The target was Sen15 from Hypocreales, a subunit of the tRNA-splicing endonuclease. Its binding site spanned a helix, several strands and the neighbouring loops.

Target sequence: MPEQQTGGDAREGERRSVDNVTRTVMSNLQDQHDWTDIDIHEGQGFPRPLIRGLPPKRLYLHPDDQIEALAHERSTGEKLFQDPELEWVLAVHLIENWSLSRFAAVFDSIPQEPARRTKRFVLAAVHNDSTVVYYLMNEGMVKPRQN

Starting minibinder, 63 residues: SPATANMSRDQKRSFLASIKPFLDFQAEMLKSGALKDKEPHAILKSNYDEEKADWQEVAASLQ

The site had a hydrophobic centre (L100, F103, L123, Y135, M137), flanked by the loop from L94 to S99 and the stretch from N138 to M141. The binder laid two helices across it. Below, residues numbered up to 63 are the binder's and higher numbers are the target's.

All structures and outcomes here are a model's predictions, and none was measured. Each candidate was built on and compared with the baseline, the best design at that point.

## Candidate 1: N47H, D54L

On helix 2, N47 hydrogen-bonded to the target's I95 backbone and touched N97, while D54 lay against L100. Predicted binding was far looser than the baseline's. The model could not place the binder confidently, so the cause remained unclear.

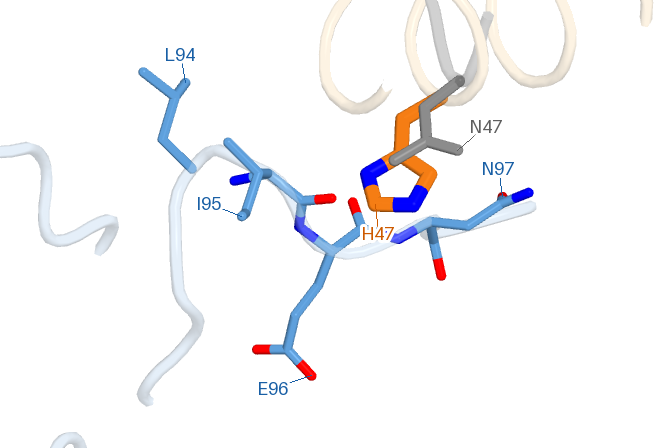
N47H laid onto the earlier pose near target I95 and N97, with the old side chain gray, the new one orange and target residues blue. Dashes in these pictures mark polar contacts in a single prediction; the text counts only contacts that most of the models share.

## Candidate 2: I19V, P40D

I19 on helix 1 sat against L100, F103 and M137, and P40 on helix 2 grazed I95. The swaps brought a large predicted improvement and became the baseline. The smaller V19 kept the same partners, D40 settled against I95, and Q11 reached G140. Either swap may have helped the helices seat better.

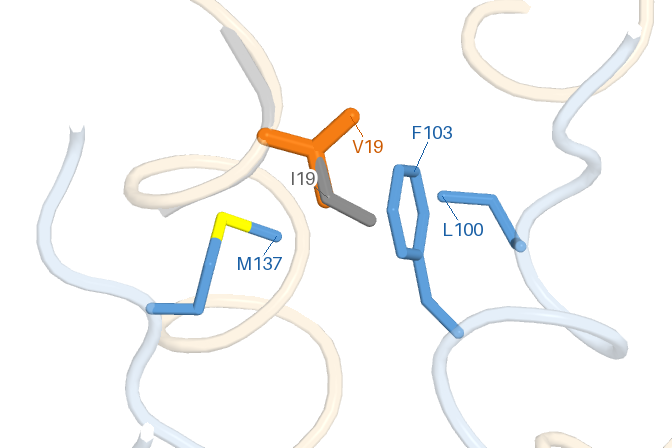
I19V beside target L100, F103 and M137.

## Candidate 3: S14R, L44F

S14 on helix 1 touched G140 and hydrogen-bonded to the M141 backbone; L44 on helix 2 met L94. In the model, this was a large step backward. R14 lost the hydrogen bond, and although F44 added I95, M29 left L94. The extra bulk may have displaced neighbouring side chains.

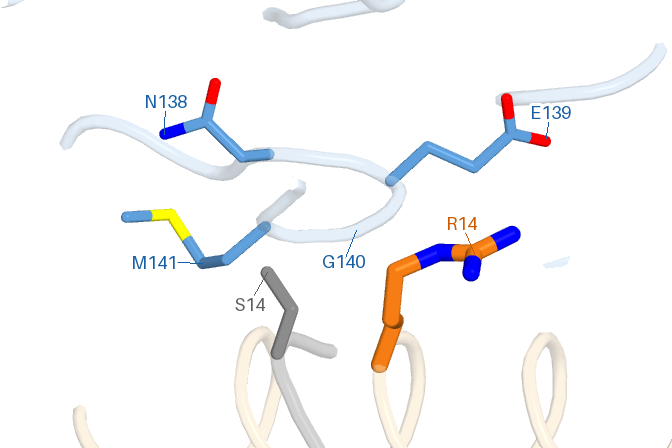
S14R beside target G140 and M141.

## Candidate 4: T4Y, D40I

T4, in the opening loop, had no stable partner, while D40 rested on I95. Carrying these swaps, the binder was expected to attach far less firmly. Y4 only brushed A104, I40 skimmed I95 and N128, and F22 lost Y135. Greater hydrophobicity apparently bought no better fit.

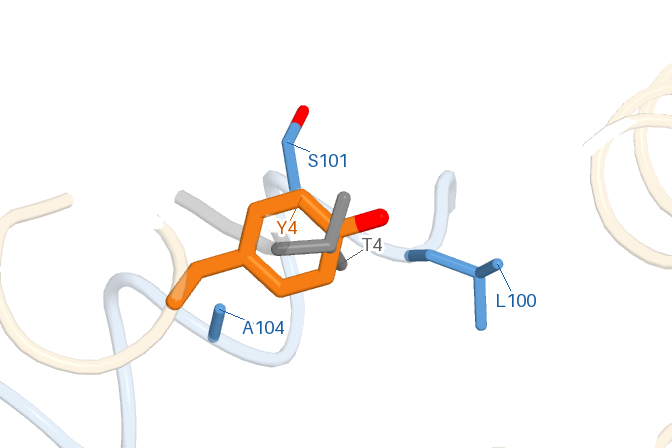
T4Y near target L100, S101 and A104.

## Candidate 5: D10F, F22I

On helix 1, D10 touched V142, and F22 nestled among F103, L123, A125 and Y135. The modelled complex was far looser than the baseline's. No reliable arrangement emerged. Isoleucine may have underfilled the ring's hydrophobic pocket, though D10F could also have contributed.

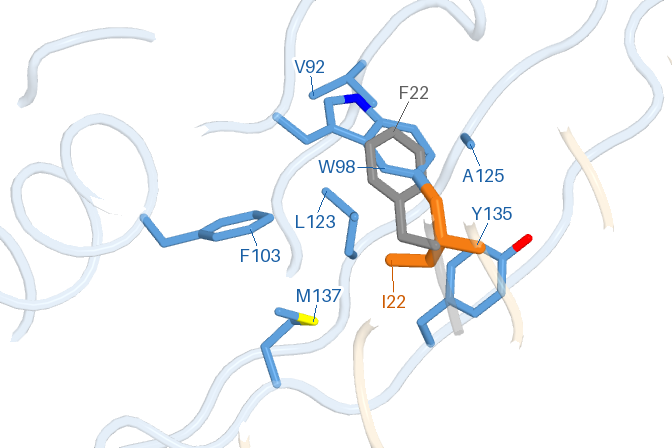
F22I among target F103, L123, A125 and Y135.

## Candidate 6: Q11K, N47K

Q11 on helix 1 touched G140, and N47 bonded to the I95 backbone. With both lysines, the binder was predicted to bind much less avidly. K11 formed a salt bridge with E139, and K47 bonded to the backbone of L94 and E96. The I95 bond and D40's contact there vanished, suggesting that the longer side chain shifted the fit along this loop.

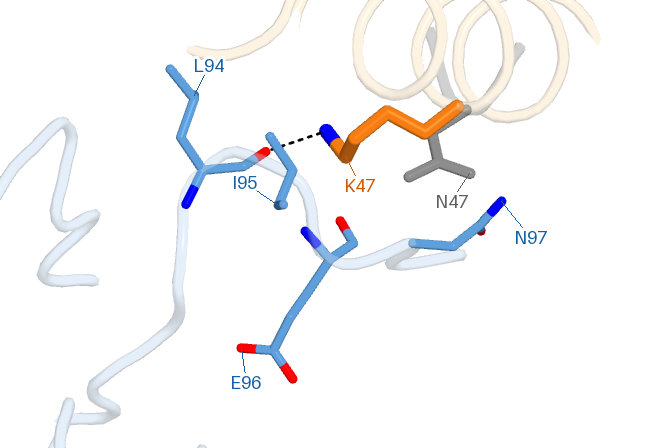
N47K beside target residues L94 to N97.

## Candidate 7: P2N, N47I

P2, in the opening loop, made no lasting contact, whereas N47 engaged I95 and N97. Computed binding was far weaker. The binder's placement was uncertain, but isoleucine's side chain cannot hydrogen-bond, which plausibly removed an anchor.

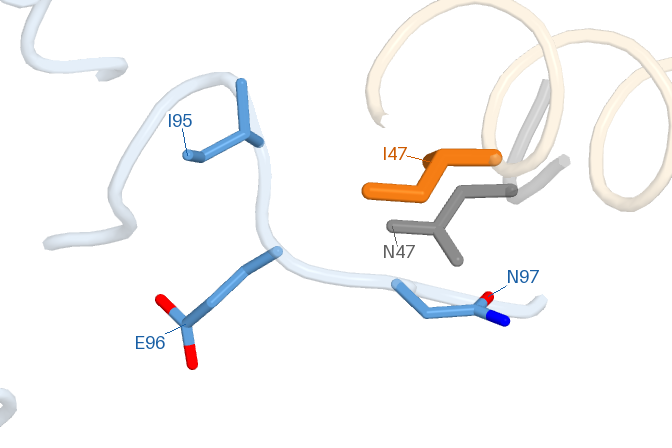
N47I beside target I95, E96 and N97.

## Candidate 8: S14A, A34E

S14 contacted G140 and bonded to M141; A34, in the loop between the helices, had no regular partner. The swaps produced essentially no shift in predicted binding and were not kept. A14 touched both residues without the bond, E34 brushed H127, and Q26 gained a bond to the L94 backbone. The serine's bond seemed dispensable, or its loss was offset.

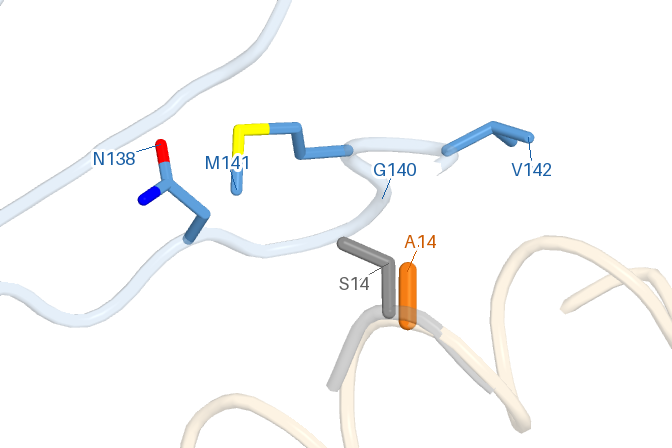
S14A near target G140 and M141.

## Candidate 9: P2S, W55L

P2 had no stable contact, and W55 on helix 2 only grazed L100. The prediction was a large setback. S2 stayed free and L55 still grazed L100, so the contacts did not explain it.

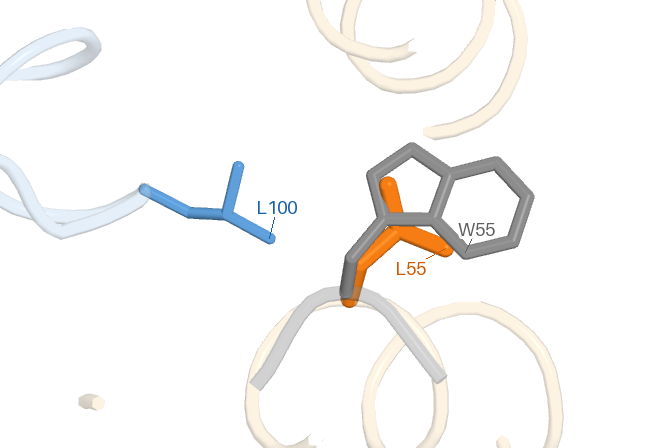
W55L beside target L100.

## Candidate 10: S14A, D40Y

S14 lay against G140 and M141, and D40 against I95. This binder was expected to hold far less firmly. A14 kept only G140, Y40 touched I95 and N128, and S18 lost M137. Since S14A had been tolerated in candidate 8, the bulky tyrosine was the likelier cause.

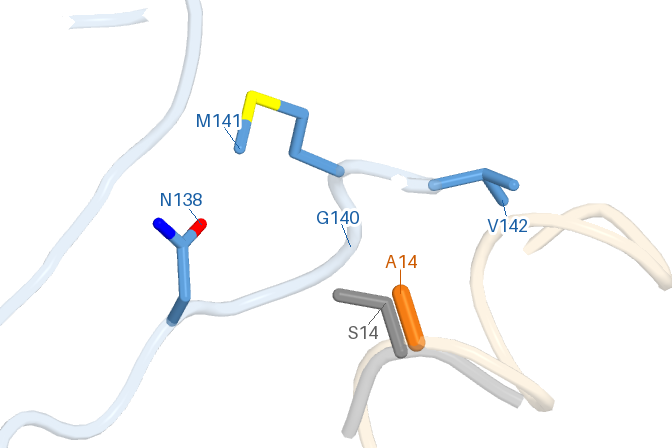
S14A near target N138, G140, M141 and V142.

## Candidate 11: F15H, D54T

F15 on helix 1 pressed against L100, F103 and F107, while D54 touched L100 and bonded to its backbone. The computed complex was much looser. H15 moved toward A104 and E139, keeping F107, and T54 scarcely reached L100. Weakening both holds on L100 probably hurt.

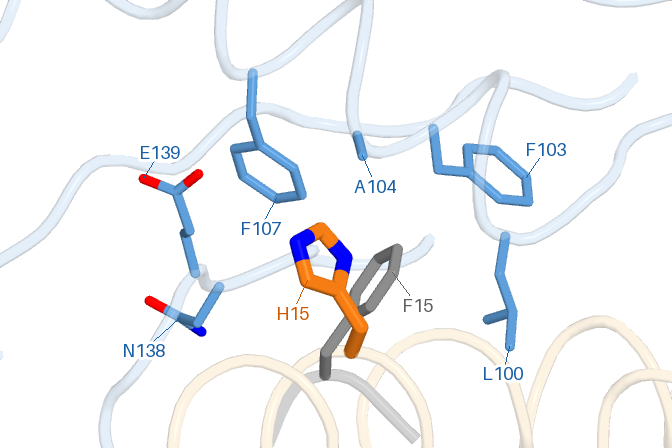
F15H among target L100, F103, F107 and E139.

## Candidate 12: S18T, I43V

S18 on helix 1 touched M137 and bonded to the N138 backbone; I43 on helix 2 met I95. Predicted affinity fell sharply. No dependable placement was found. Threonine's extra methyl may have crowded the target strand, or valine may have fallen short of I95.

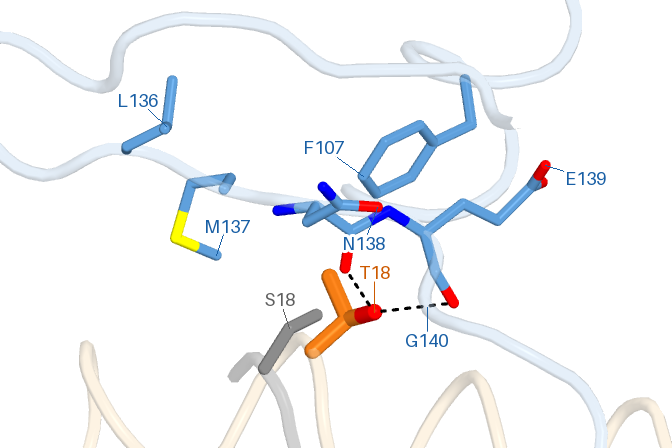
S18T beside target M137 and N138.

## Candidate 13: F15Y, L35I

F15 contacted L100, F103 and F107, and L35 in the connecting loop skimmed L94 and I95. Modelled binding was far looser than the baseline's. Y15 kept only L100, I35 brushed L94 and H127, and both V19 and F22 lost central contacts. The added hydroxyl may have been hard to accommodate on this nonpolar surface.

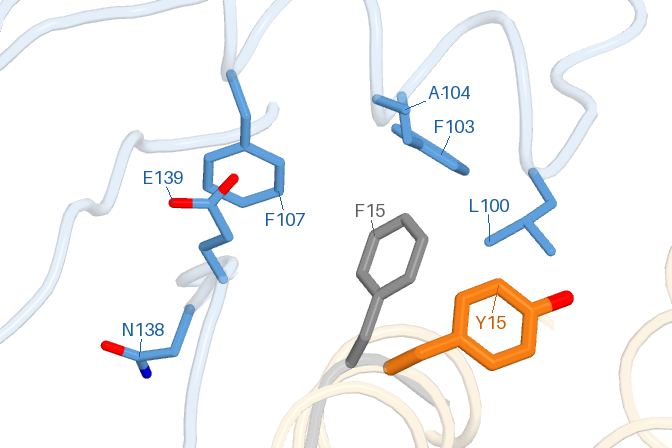
F15Y near target L100, F103 and F107.

## Candidate 14: F15R, L44T

F15 covered the target helix, and L44 rested on L94. These swaps brought a steep decline in predicted binding. R15 formed a salt bridge with E139 but left L100 and F103, while T44 hardly reached L94. The charge pair apparently could not repay the lost hydrophobic packing.

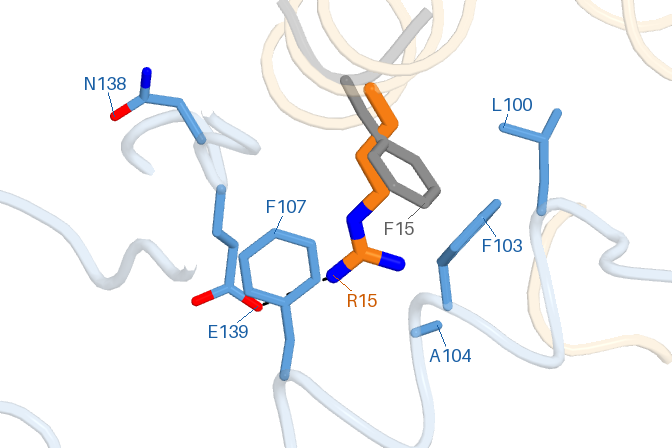
F15R near target A104, F107 and E139.

## Candidate 15: Q26K, E39K

Q26 on helix 1 lightly touched L94 and E96; E39 on helix 2 had no consistent partner. The model showed an improvement, and this became the baseline. K26 lay against L94 and hydrogen-bonded to the backbone of L94 and E96, while K39 stayed free. Those bonds were the likelier explanation, though the swaps were not tested separately.

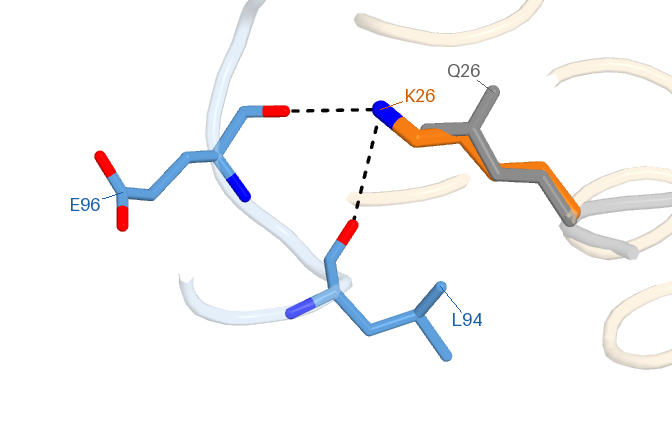
Q26K beside target L94 and E96.

## Candidate 16: S14V, S18F

S14 and S18 bonded to the target backbone at M141 and N138, respectively. With these swaps, the binder was expected to attach far more weakly. It could not be positioned with confidence. Larger side chains without hydroxyls, especially the ring at 18, may have kept helix 1 away from the backbone.

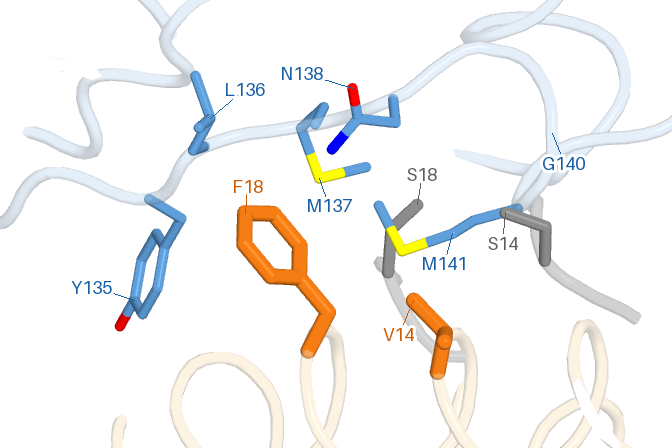
S18F and S14V near target M137, N138, G140 and M141.

## Candidate 17: F15L, M29V

On helix 1, F15 touched L100, F103 and F107, and M29 touched L94 and H127. The predicted complex was tighter, and both swaps joined the baseline. L15 kept only L100 and V29 only L94, while L16 lost L100 and V19 lost M137. However, T4 gained L100, Q11 gained E139, and S14 bonded to the N138 backbone. Smaller nonpolar side chains may have let the binder's N-terminal end settle closer.

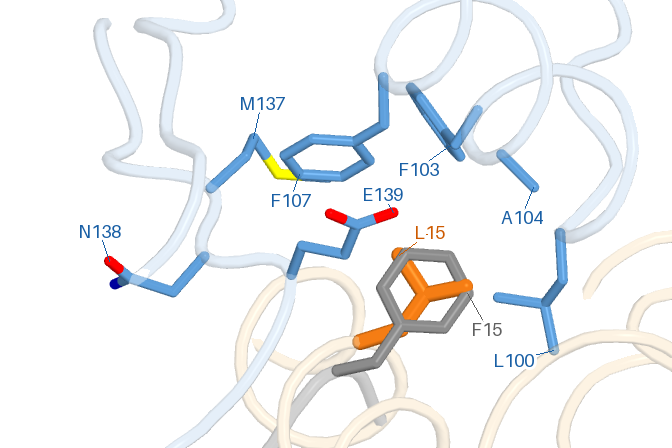
F15L near target L100, F103 and F107.

## Candidate 18: D10E, F25H

On helix 1, D10 grazed G140 and M141, and F25 lay among L94, H127 and V133. The candidate was predicted to bind about as before, and the baseline stood. E10 rested on M141, while H25 exchanged the hydrophobic contacts for a hydrogen bond to H127, perhaps an even trade.

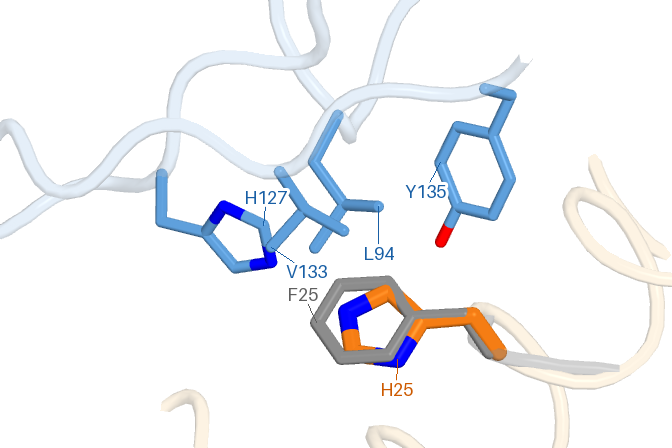
F25H among target L94, H127, V133 and Y135.

## The best design

The best design was candidate 17, which carried F15L, I19V, Q26K, M29V, E39K and P40D. It was predicted to bind far better than the start, with a confidently modelled interface.

Final sequence: SPATANMSRDQKRSLLASVKPFLDFKAEVLKSGALKDKKDHAILKSNYDEEKADWQEVAASLQ

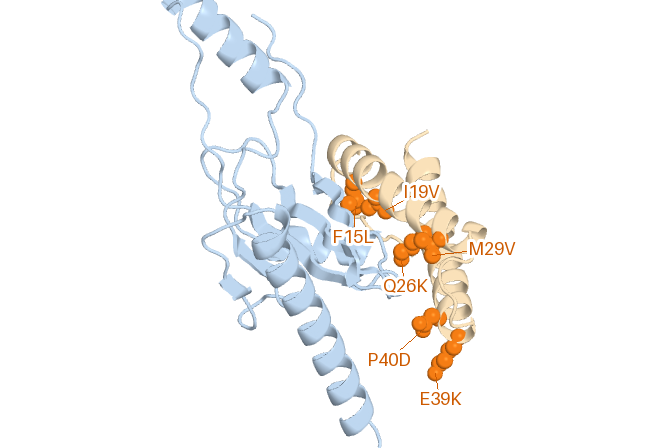
The final complex, with the target pale blue, the binder pale orange and side chains that differ from the start as orange spheres.

## What the target wanted

The predictions favored a nonpolar face on helix 1, with F22 in the pocket of target F103, L123, A125 and Y135, and modestly sized L15, V19 and V29 against L100, F103 and L94. Position 25 appeared to accept phenylalanine or histidine. On helix 2, D40, I43 and L44 covered target I95.

Around that face, they favored hydrogen bonds to the target's backbone: a small S18 at N138, a long K26 at L94 and E96, N47 at I95, E51 at W98 and D54 at L100.

They disfavored polar or charged residues at 15, added bulk at 14 or 18, isoleucine or tyrosine at 40, and the replacements tried for F22, L44, N47, D54 and W55. Salt bridges to target E139 rescued neither candidate that formed them. Because swaps came in pairs, each single-position preference remained an inference.